# Reshaping a nanobody interface on a cyanobacterial glycosyltransferase-like domain

The starting design is a 115-residue nanobody that sits against a loop-rich face of its target, a glycosyltransferase subfamily 4-like N-terminal domain-containing protein from Cyanophyceae. All structures and binding effects here are predicted by computation, and none is measured in a laboratory.

Target: MNWDNNSIVIHSNFPFHVEDWAYPSLKKGIGGSEEAIIYLSQELVRLGYQVTVFNKCGDMEGEYNRVVYKSVDKFNPQDNFNIFIFHRAWTQPMQMKVKAKKLRFGYTTTLNYFRQ

Starting nanobody: QVQLQESGGGLVQAGGSLRLSCAVSGIPASTTITYWYRQAPGKQRELVAIIFSVGYPVYADSAKGRFTISRDNTKNTVYLQMDNLKPEDTAVYYCNAYKRRSEYWGQGTQVTVSS

This is the structural model for those sequences.
């Protein structure tokens, strides 16, 4: 799949995180890292991007404030991305090569992976 | 009802090989993202390898070049081939699968690598 030239895809999947989350989770309280993704994605929409988040969103899969949440099991790393953001993906060094015009790593106090 | 069942663990000398199997029942493994984890006594559980639903593999640095994750869709089974095993690979190995709303764990299989 080729993602549009104004698209941003955010991949946020913790191997140890068990609670499903998306925009509606703000009402019941969630972790600061999940909250940061929700606000970041909304700001990117305000800047004119088409934003999709791949995470463990469960039954909350859908669109909120023009941000699309898709379940992480639907993610295809062989797609051609425009802007791709890894956010808090793993606590250990991992090698994942994605094809993106611009690759960015997320904001976390834990282990981060940088790719060019 | 979805179940994950690991097998193929055991005792092996350093430099040897083992193939772990994660037999998946109740859903097609090809619709999941599947992980191998390991946990040694007194250590945190660590991610070893991932296979995405499309069959694309990703490895931890500790596993790169020695381990291979693969999937056989006709047997609905995910494998971890472990070569050139070292004593520090000694751990309980777990498979884990995620599909929308649901996360599944196997019971674990012990791998012991003697020097």
């Amino acid at each position: 799949m080729n993602w549009d030239n104004n698209s941003i895809v955010i991949h946020s999947n913790f191997p140890f995180h068990v609670e499903d989350w998306a925009y509606p989770s703000l009402k019941k309280g969630i972790g600061g890292s999940e909250e940061a993704i929700i606000y970041l994605s909304q700001e990117l929409v305000r800047l004119g991007y088409q934003v999709t988040v791949f995470n463990k969103c469960g039954d909350m899969e859908g669109e909120y404030n023009r941000v699309v949440y898709k379940s992480v099991d639907k993610f295809n790393p062989q797609d051609n991305f425009n802007i791709f953001i890894f956010h808090r993906a793993w606590t250990q060094p991992m090698q994942m090569k994605v094809k993106a015009k611009k690759l960015r790593f997320g904001y976390t106090t834990t282990l981060n992976y940088f790719r060019q | 009802q979805v179940q994950l069942q690991e097998s193929g663990g055991g005792l092996v000398q350093a430099g040897g090989s083992l193939r772990l199997s994660c037999a998946v029942s109740g859903i097609p493994a090809s619709t999941t993202i599947t992980y191998w984890y390991r946990q040694a006594p007194g250590k945190q559980r660590e991610l070893v390898a991932i296979i995405f639903s499309v069959g694309y593999p990703v490895y931890a640095d500790s596993a790169k070049g020695r381990f291979t994750i693969s999937r056989d869709n006709t047997k609905n089974t995910v494998y971890l081939q472990m070569d050139n095993l070292k004593p520090e690979d000694t751990a309980v190995y777990y498979c884990n699968a995620y599909k929308r709303r649901s996360e599944y764990w196997g019971q674990g299989t012990q791998v012991t690598v003697s020097s």

Numbering runs sequentially along each chain and follows no antibody scheme. The nanobody's CDR2 and nearby framework cover a largely hydrophobic patch that includes target Phe75, Pro77, Trp90, Met94 and Met96. CDR1 meets target Asn13 and Asp73, while CDR3 forms salt bridges with target Lys56, Asp59 and Glu61. Each variant is built on, and compared with, the best design so far, called the template.

## CDR2 and its neighbors in CDR3

The first variant puts threonine in place of Val54 and proline in place of Arg100. Predicted binding is far weaker, and no reliable bound arrangement emerges. In the template, Val54 rests on target Asn76, while Arg100 pairs with target Glu61 and hydrogen-bonds through its backbone to target Asp73. Proline has neither a charge nor a backbone NH, making it a plausible culprit, though the threonine may contribute.

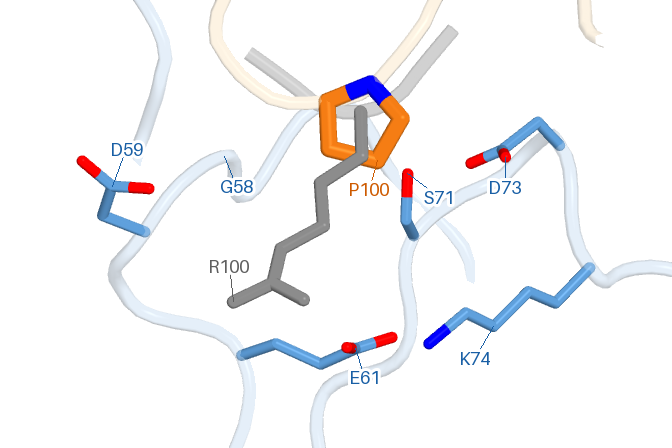
Proline in place of Arg100, with the old side chain gray, the new one orange and target residues, including Glu61 and Asp73, blue. Dashes in these pictures mark polar contacts in a single prediction; some don't hold up in repeat predictions, and the text doesn't count them.

Phenylalanine in place of Tyr59 has a predicted effect that is probably negative. This CDR2 residue keeps its backbone hydrogen bond to target Gln95, but binder Tyr37 loses one to the backbone of target Pro15. The local contacts do not explain why the missing hydroxyl would matter.

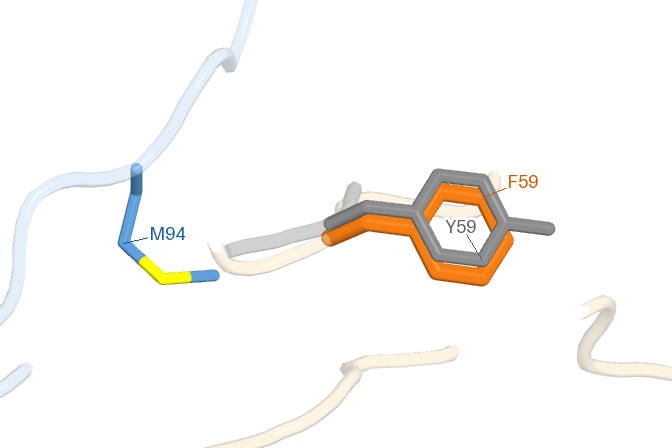
Phenylalanine in place of Tyr59, beside target Met94.

Leucine in place of both Phe52 and Tyr98 is computed to be highly unfavorable, leaving the nanobody's placement uncertain. The template's Phe52 lies against target Phe75, Pro77 and Met96, and its Tyr98 against target Lys56, Val72 and Asp73. Shrinking both rings at once may remove too much packing surface.

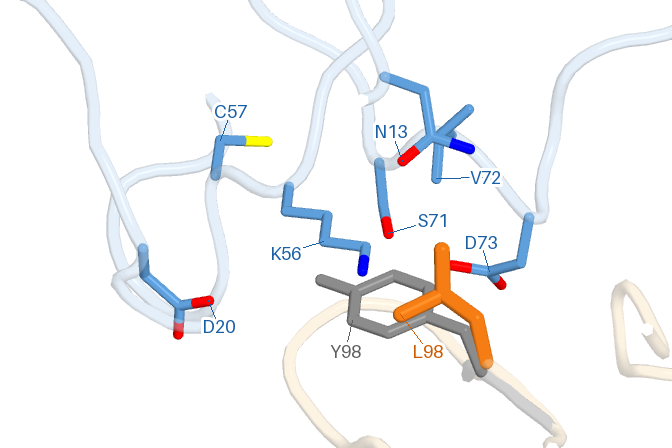
Leucine in place of Tyr98, overlaid on the template's pose near target Lys56, Val72 and Asp73.

Alanine in place of Ser53 is expected to enhance affinity, and this variant becomes the template. The serine's hydrogen bond to the backbone of target Asp73 gives way to a glancing contact, while binder Trp105 gains packing against target Phe16. A hydrogen bond has to repay the cost of shedding water, and this one may have contributed little overall.

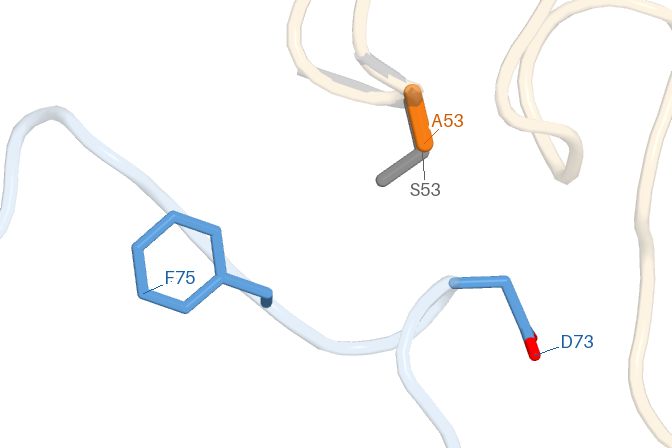
Alanine in place of Ser53, near target Asp73 and Phe75.

With tyrosine in place of Phe52 and leucine in place of Tyr59, the predicted effect is positive, and both are carried forward. Tyr52 keeps the ring's packing and adds hydrogen bonds to target His11 and Asn13. Leu59 gives up the backbone bond to target Gln95, while binder Asp61 regains its hold on target Pro93. A hydroxyl finding polar partners beside a hydrophobic pocket is an attractive explanation, but neither replacement is tested alone.

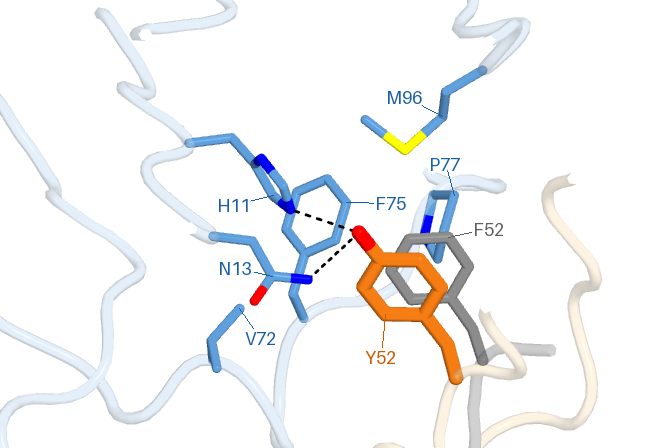
Tyrosine in place of Phe52, among target His11, Asn13, Phe75, Pro77 and Met96.

Next come phenylalanine in place of Tyr52, isoleucine in place of Val58 and tyrosine in place of Leu59. Together they are predicted to be strongly deleterious. Isoleucine touches target Met94 and Met96 just as valine does, and binder position 59 stays peripheral. The clearest loss is the pair of hydrogen bonds to target His11 and Asn13, which again suggests that the hydroxyl matters.

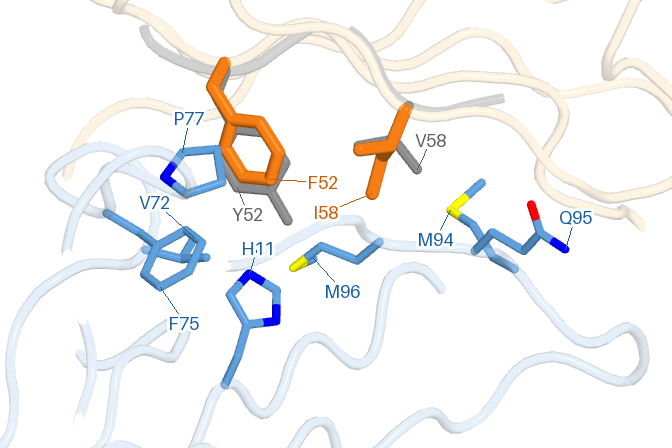
Phenylalanine in place of Tyr52 and isoleucine in place of Val58, with target His11, Phe75, Met94 and Met96.

## The charged edge and the CDR1 surface

Lysine in place of both Arg100 and Arg101 is predicted to be neutral, so the template keeps its arginines. The lysines preserve the salt bridges to target Glu61 and Asp59, along with the backbone bond to target Asp73. Arg100's additional contacts with target Gly58 and Ser71 disappear at no evident net cost.

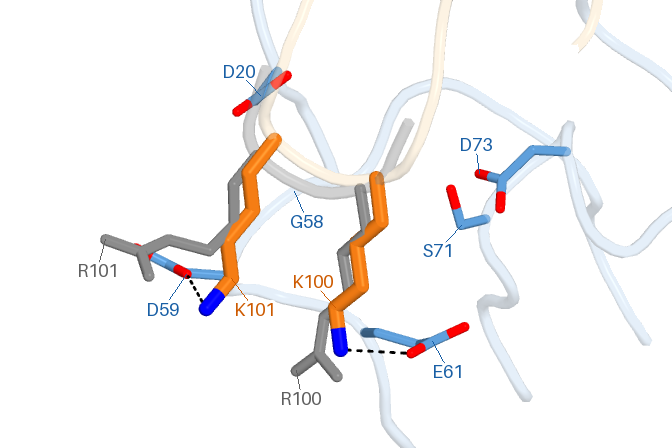
Lysines in place of Arg100 and Arg101, facing target Asp59, Glu61 and Asp73.

In CDR1, leucine in place of Ile33 and tryptophan in place of Tyr35 make predicted binding stronger, and both join the template. Leu33 keeps contact with target Val72 and Asp73 and also reaches target Phe14. Trp35 trades a hydrogen bond to target Asn13 for packing against target Phe14 and Pro15. Binder Ile50 now meets the same phenylalanine, so the gain may come from a hydrophobic cluster closing around that ring, despite some lost packing by binder Tyr37 and Arg100.

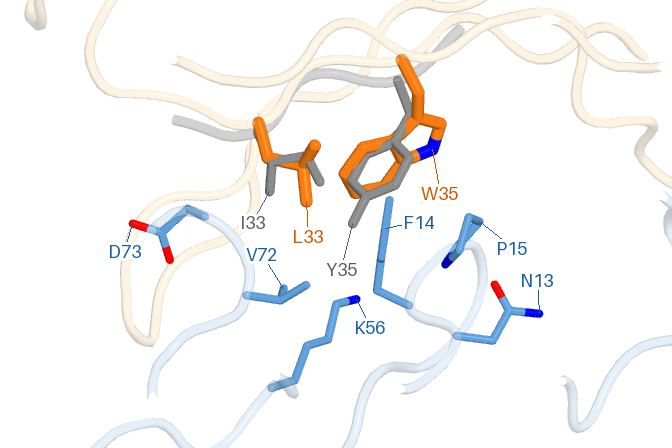
Leucine in place of Ile33 and tryptophan in place of Tyr35, near target Asn13, Phe14, Pro15 and Val72.

## Around target Lys56, Phe14 and His11

Tryptophan in place of Tyr98, together with leucine in place of Lys99, is expected to reduce affinity sharply. The complex can no longer be modelled with confidence. Since Lys99 only grazes target Asp73, the likelier problem is fitting a bulky indole where tyrosine lies against target Lys56, Val72 and Asp73.

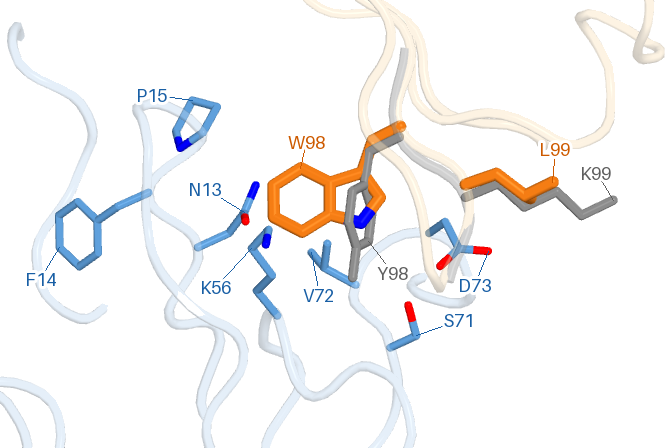
Tryptophan in place of Tyr98 and leucine in place of Lys99, with target Lys56, Val72 and Asp73.

For tryptophan in place of Tyr52 and lysine in place of Arg100, the predicted effect is strongly negative. Trp52 retains the pocket contacts and adds packing against target His11 and Val72, but loses the hydrogen bond to that histidine. Lys100 makes no salt bridge to target Glu61 here. Lysine was tolerated earlier, so suspicion falls mainly on the tryptophan, whose extra surface may not substitute for a well-placed hydroxyl.

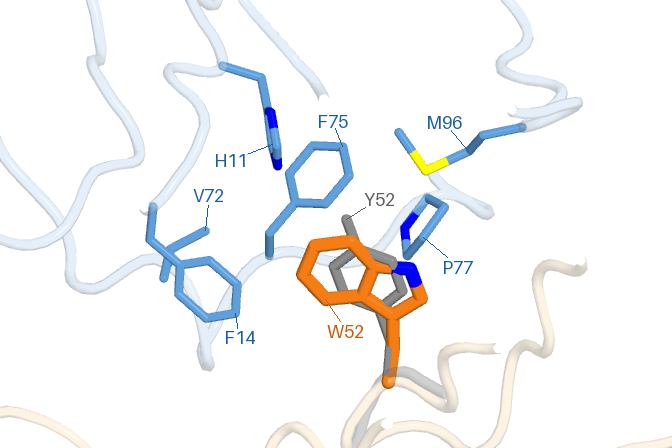
Tryptophan in place of Tyr52, among target His11, Val72, Phe75, Pro77 and Met96.

Another variant combines tryptophan in place of Ile50, valine in place of Tyr56 and asparagine in place of Tyr98. Predicted binding is much weaker. Trp50 touches target Phe86 instead of Phe14, Val56 cannot hydrogen-bond to the backbone of target Lys97, and Asn98 hardly reaches the tyrosine's former partners. Binder Leu33 and Leu47 also lose packing, so the damage could have several sources.

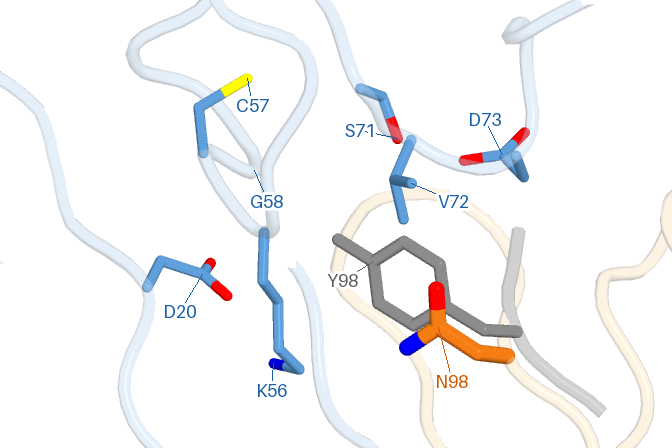
Asparagine in place of Tyr98, near target Lys56, Val72 and Asp73.

Phenylalanine in place of Tyr52 with tyrosine in place of Arg100 is computed to be very unfavorable. Phe52 fills the pocket without bonding to target His11, and Tyr100 leans on target Glu61 without pairing charges. Either loss could count, although this is the second large setback involving removal of the Tyr52 hydroxyl.

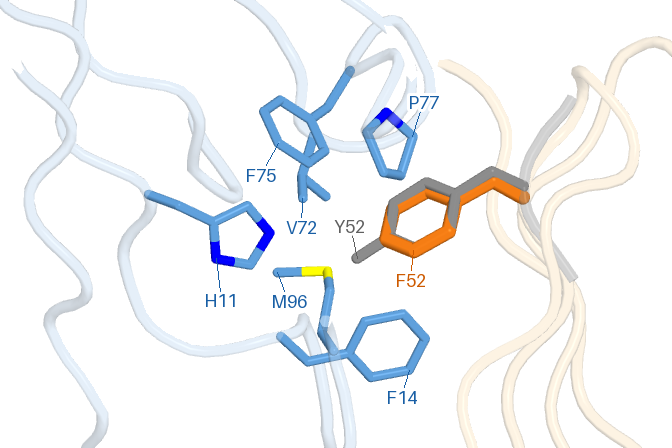
Phenylalanine in place of Tyr52, with target His11, Phe75, Pro77 and Met96.

Threonine in place of Tyr98, on its own, is predicted to be strongly deleterious. The short side chain leaves target Lys56 and Val72 and only brushes target Asp73. Although binder Glu103 picks up packing against the lysine, binder Leu33, Trp35 and Ile50 all lose target Phe14. This suggests that position 98 also helps seat the neighboring hydrophobic cluster.

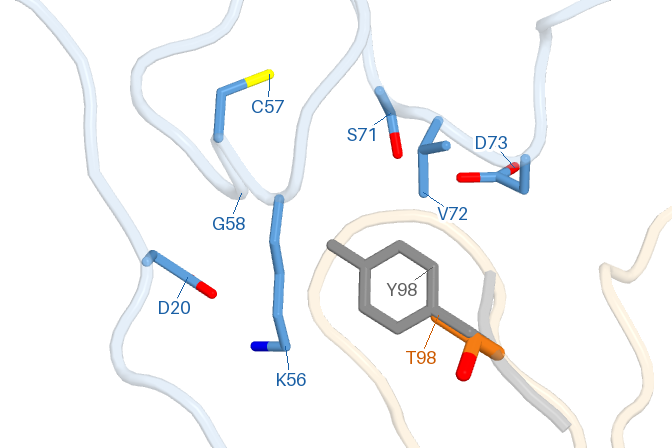
Threonine in place of Tyr98, beside target Lys56, Val72 and Asp73.

Asparagine in place of Ile50 and arginine in place of Lys99 are expected to reduce affinity greatly. Arg99 remains as marginal as the lysine, whereas Asn50 loses target Phe14 and nearly all contact with target Met94. Binder Leu33 and Trp35 also come off the phenylalanine, with Trp35 now touching target Asn13. A polar amide seems poorly suited to this nonpolar site.

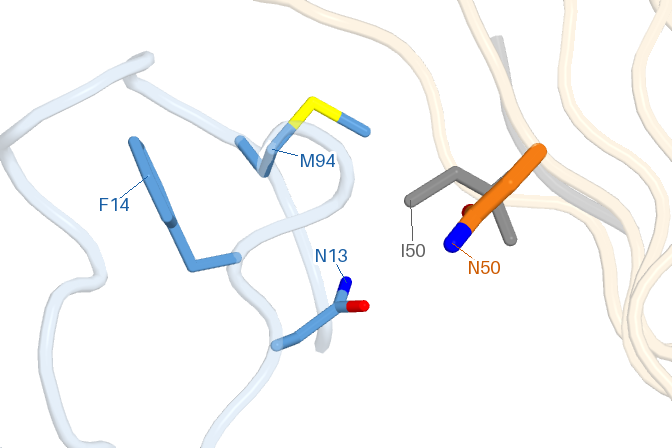
Asparagine in place of Ile50, near target Asn13, Phe14 and Met94.

## The interface rim and the CDR2 pocket

With phenylalanine in place of Tyr56, leucine in place of Tyr98 and serine in place of Arg100, the variant is computed to be favorable and becomes the template. Phe56 still lies against target Pro77 and Gln78, without the bond to target Lys97. Leu98 retains packing against target Lys56, which asparagine and threonine do not, and the cluster around target Phe14 survives. Ser100 gives up the salt bridge but makes backbone hydrogen bonds to both target Ser71 and Asp73.

No single replacement can take the credit. Leucine at 98 is evidently acceptable here, so its earlier failure may reflect the accompanying Leu52 or the older template.

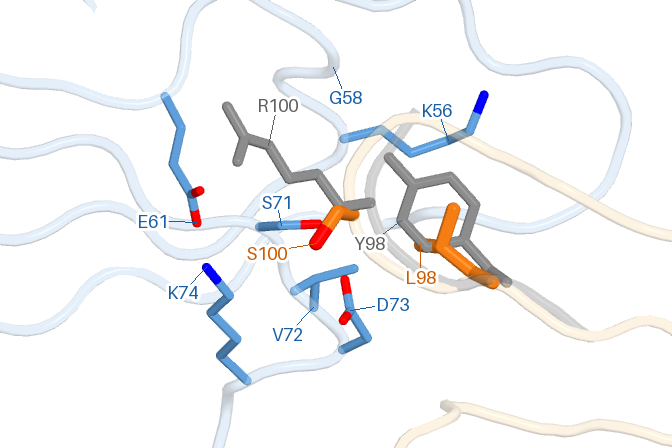
Leucine in place of Tyr98 and serine in place of Arg100, with target Lys56, Glu61, Ser71 and Asp73.

Valine in place of Leu59 leaves predicted binding essentially unchanged, and leucine stays. Leucine only skims target Met94 and Gln95, and valine skims just the methionine, so there appears to be little to gain or lose.

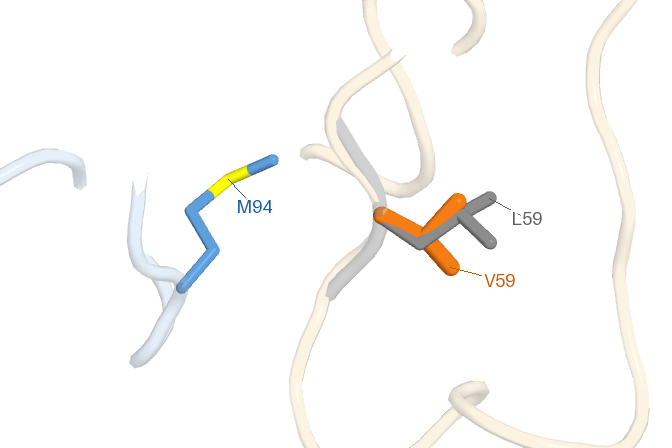
Valine in place of Leu59, beside target Met94.

Glycine in place of Leu33, aspartate in place of Tyr52 and valine in place of Arg101 have a strongly negative predicted effect, with no dependable binding mode. The replacements remove a side chain covering target Phe14, put a charge where a ring meets target Phe75, and take away the salt-bridge partner of target Asp59. Any of these could be costly.

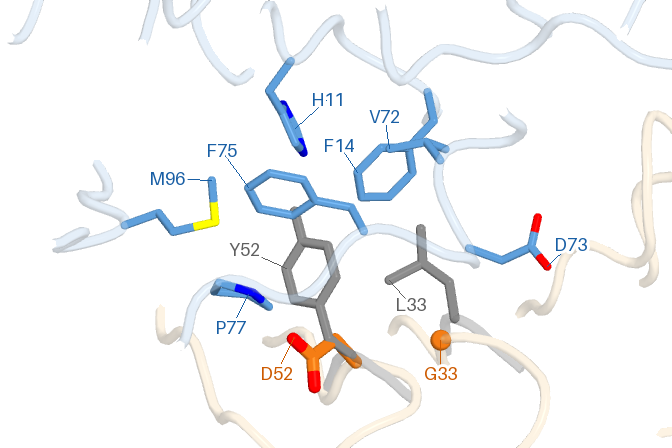
Aspartate in place of Tyr52 and glycine in place of Leu33, overlaid on the template's pose near target His11, Phe14 and Phe75.

Arginine in place of Tyr52 makes predicted binding far weaker by itself, and again the nanobody cannot be placed reliably. The pocket formed by target Phe75, Pro77 and Met96 probably offers a charged group little compensation for leaving water, whereas tyrosine supplies both a nonpolar ring and a bond to target His11.

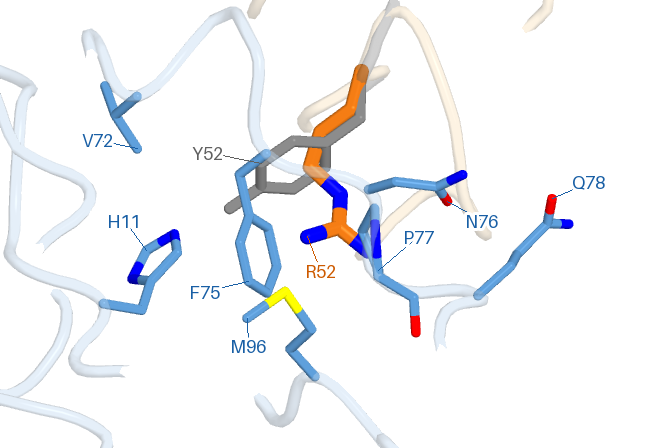
Arginine in place of Tyr52, overlaid on the template's pose among target His11, Phe75, Pro77 and Met96.

Valine in place of Tyr52 with histidine in place of Val54 is computed to be highly unfavorable and yields no trustworthy complex. Valine is presumably too short to fill the pocket and cannot hydrogen-bond to target His11. The histidine may also disturb the contact with target Asn76.

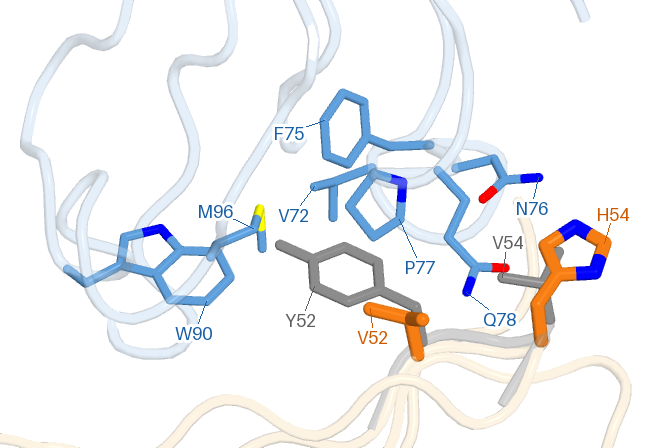
Valine in place of Tyr52 and histidine in place of Val54, near target Phe75, Asn76, Pro77 and Met96.

## The interface as a whole

The best design overall carries Leu33, Trp35, Tyr52, Ala53, Phe56, Leu59, Leu98 and Ser100. Its predicted binding is far stronger than that of the starting nanobody, and its interface is modelled with confidence.

Final nanobody: QVQLQESGGGLVQAGGSLRLSCAVSGIPASTTLTWWYRQAPGKQRELVAIIYAVGFPVLADSAKGRFTISRDNTKNTVYLQMDNLKPEDTAVYYCNALKSRSEYWGQGTQVTVSS

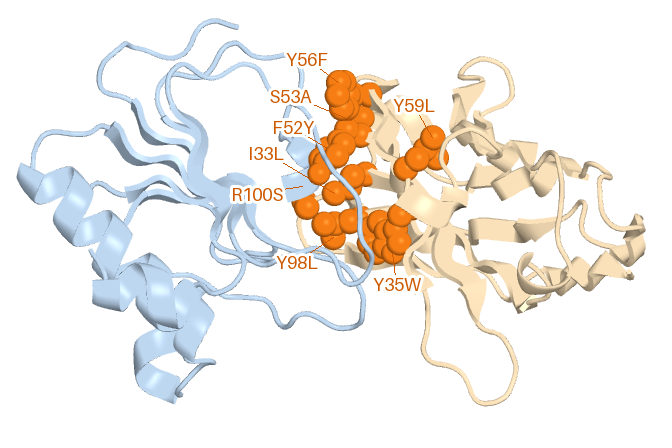
The final complex, with the target pale blue, the nanobody pale orange and side chains that differ from the start as orange spheres.

The predictions favor a binder built around two hydrophobic anchors. One is tyrosine at binder position 52, with its ring against target Phe75, Pro77 and Met96 and its hydroxyl reaching target His11. The other is the cluster of binder Leu33, Trp35 and Ile50 around target Phe14, apparently supported by a residue at 98 that reaches target Lys56, such as leucine or tyrosine. Nonpolar binder residues 47, 54, 56 and 58 extend the packing.

At the charged edge, the favored design keeps salt bridges from binder Arg101 to target Asp59 and from binder Glu103 to target Lys56, while binder position 100 can be a small residue that bonds through its backbone. Position 53 does well as alanine, and 59 accepts leucine or valine. The predictions argue most directly against arginine at 52 and threonine at 98. On the less direct evidence of combined replacements, they also discourage other departures from Tyr52, asparagine or tryptophan at 50 or 98, glycine at 33 and proline at 100.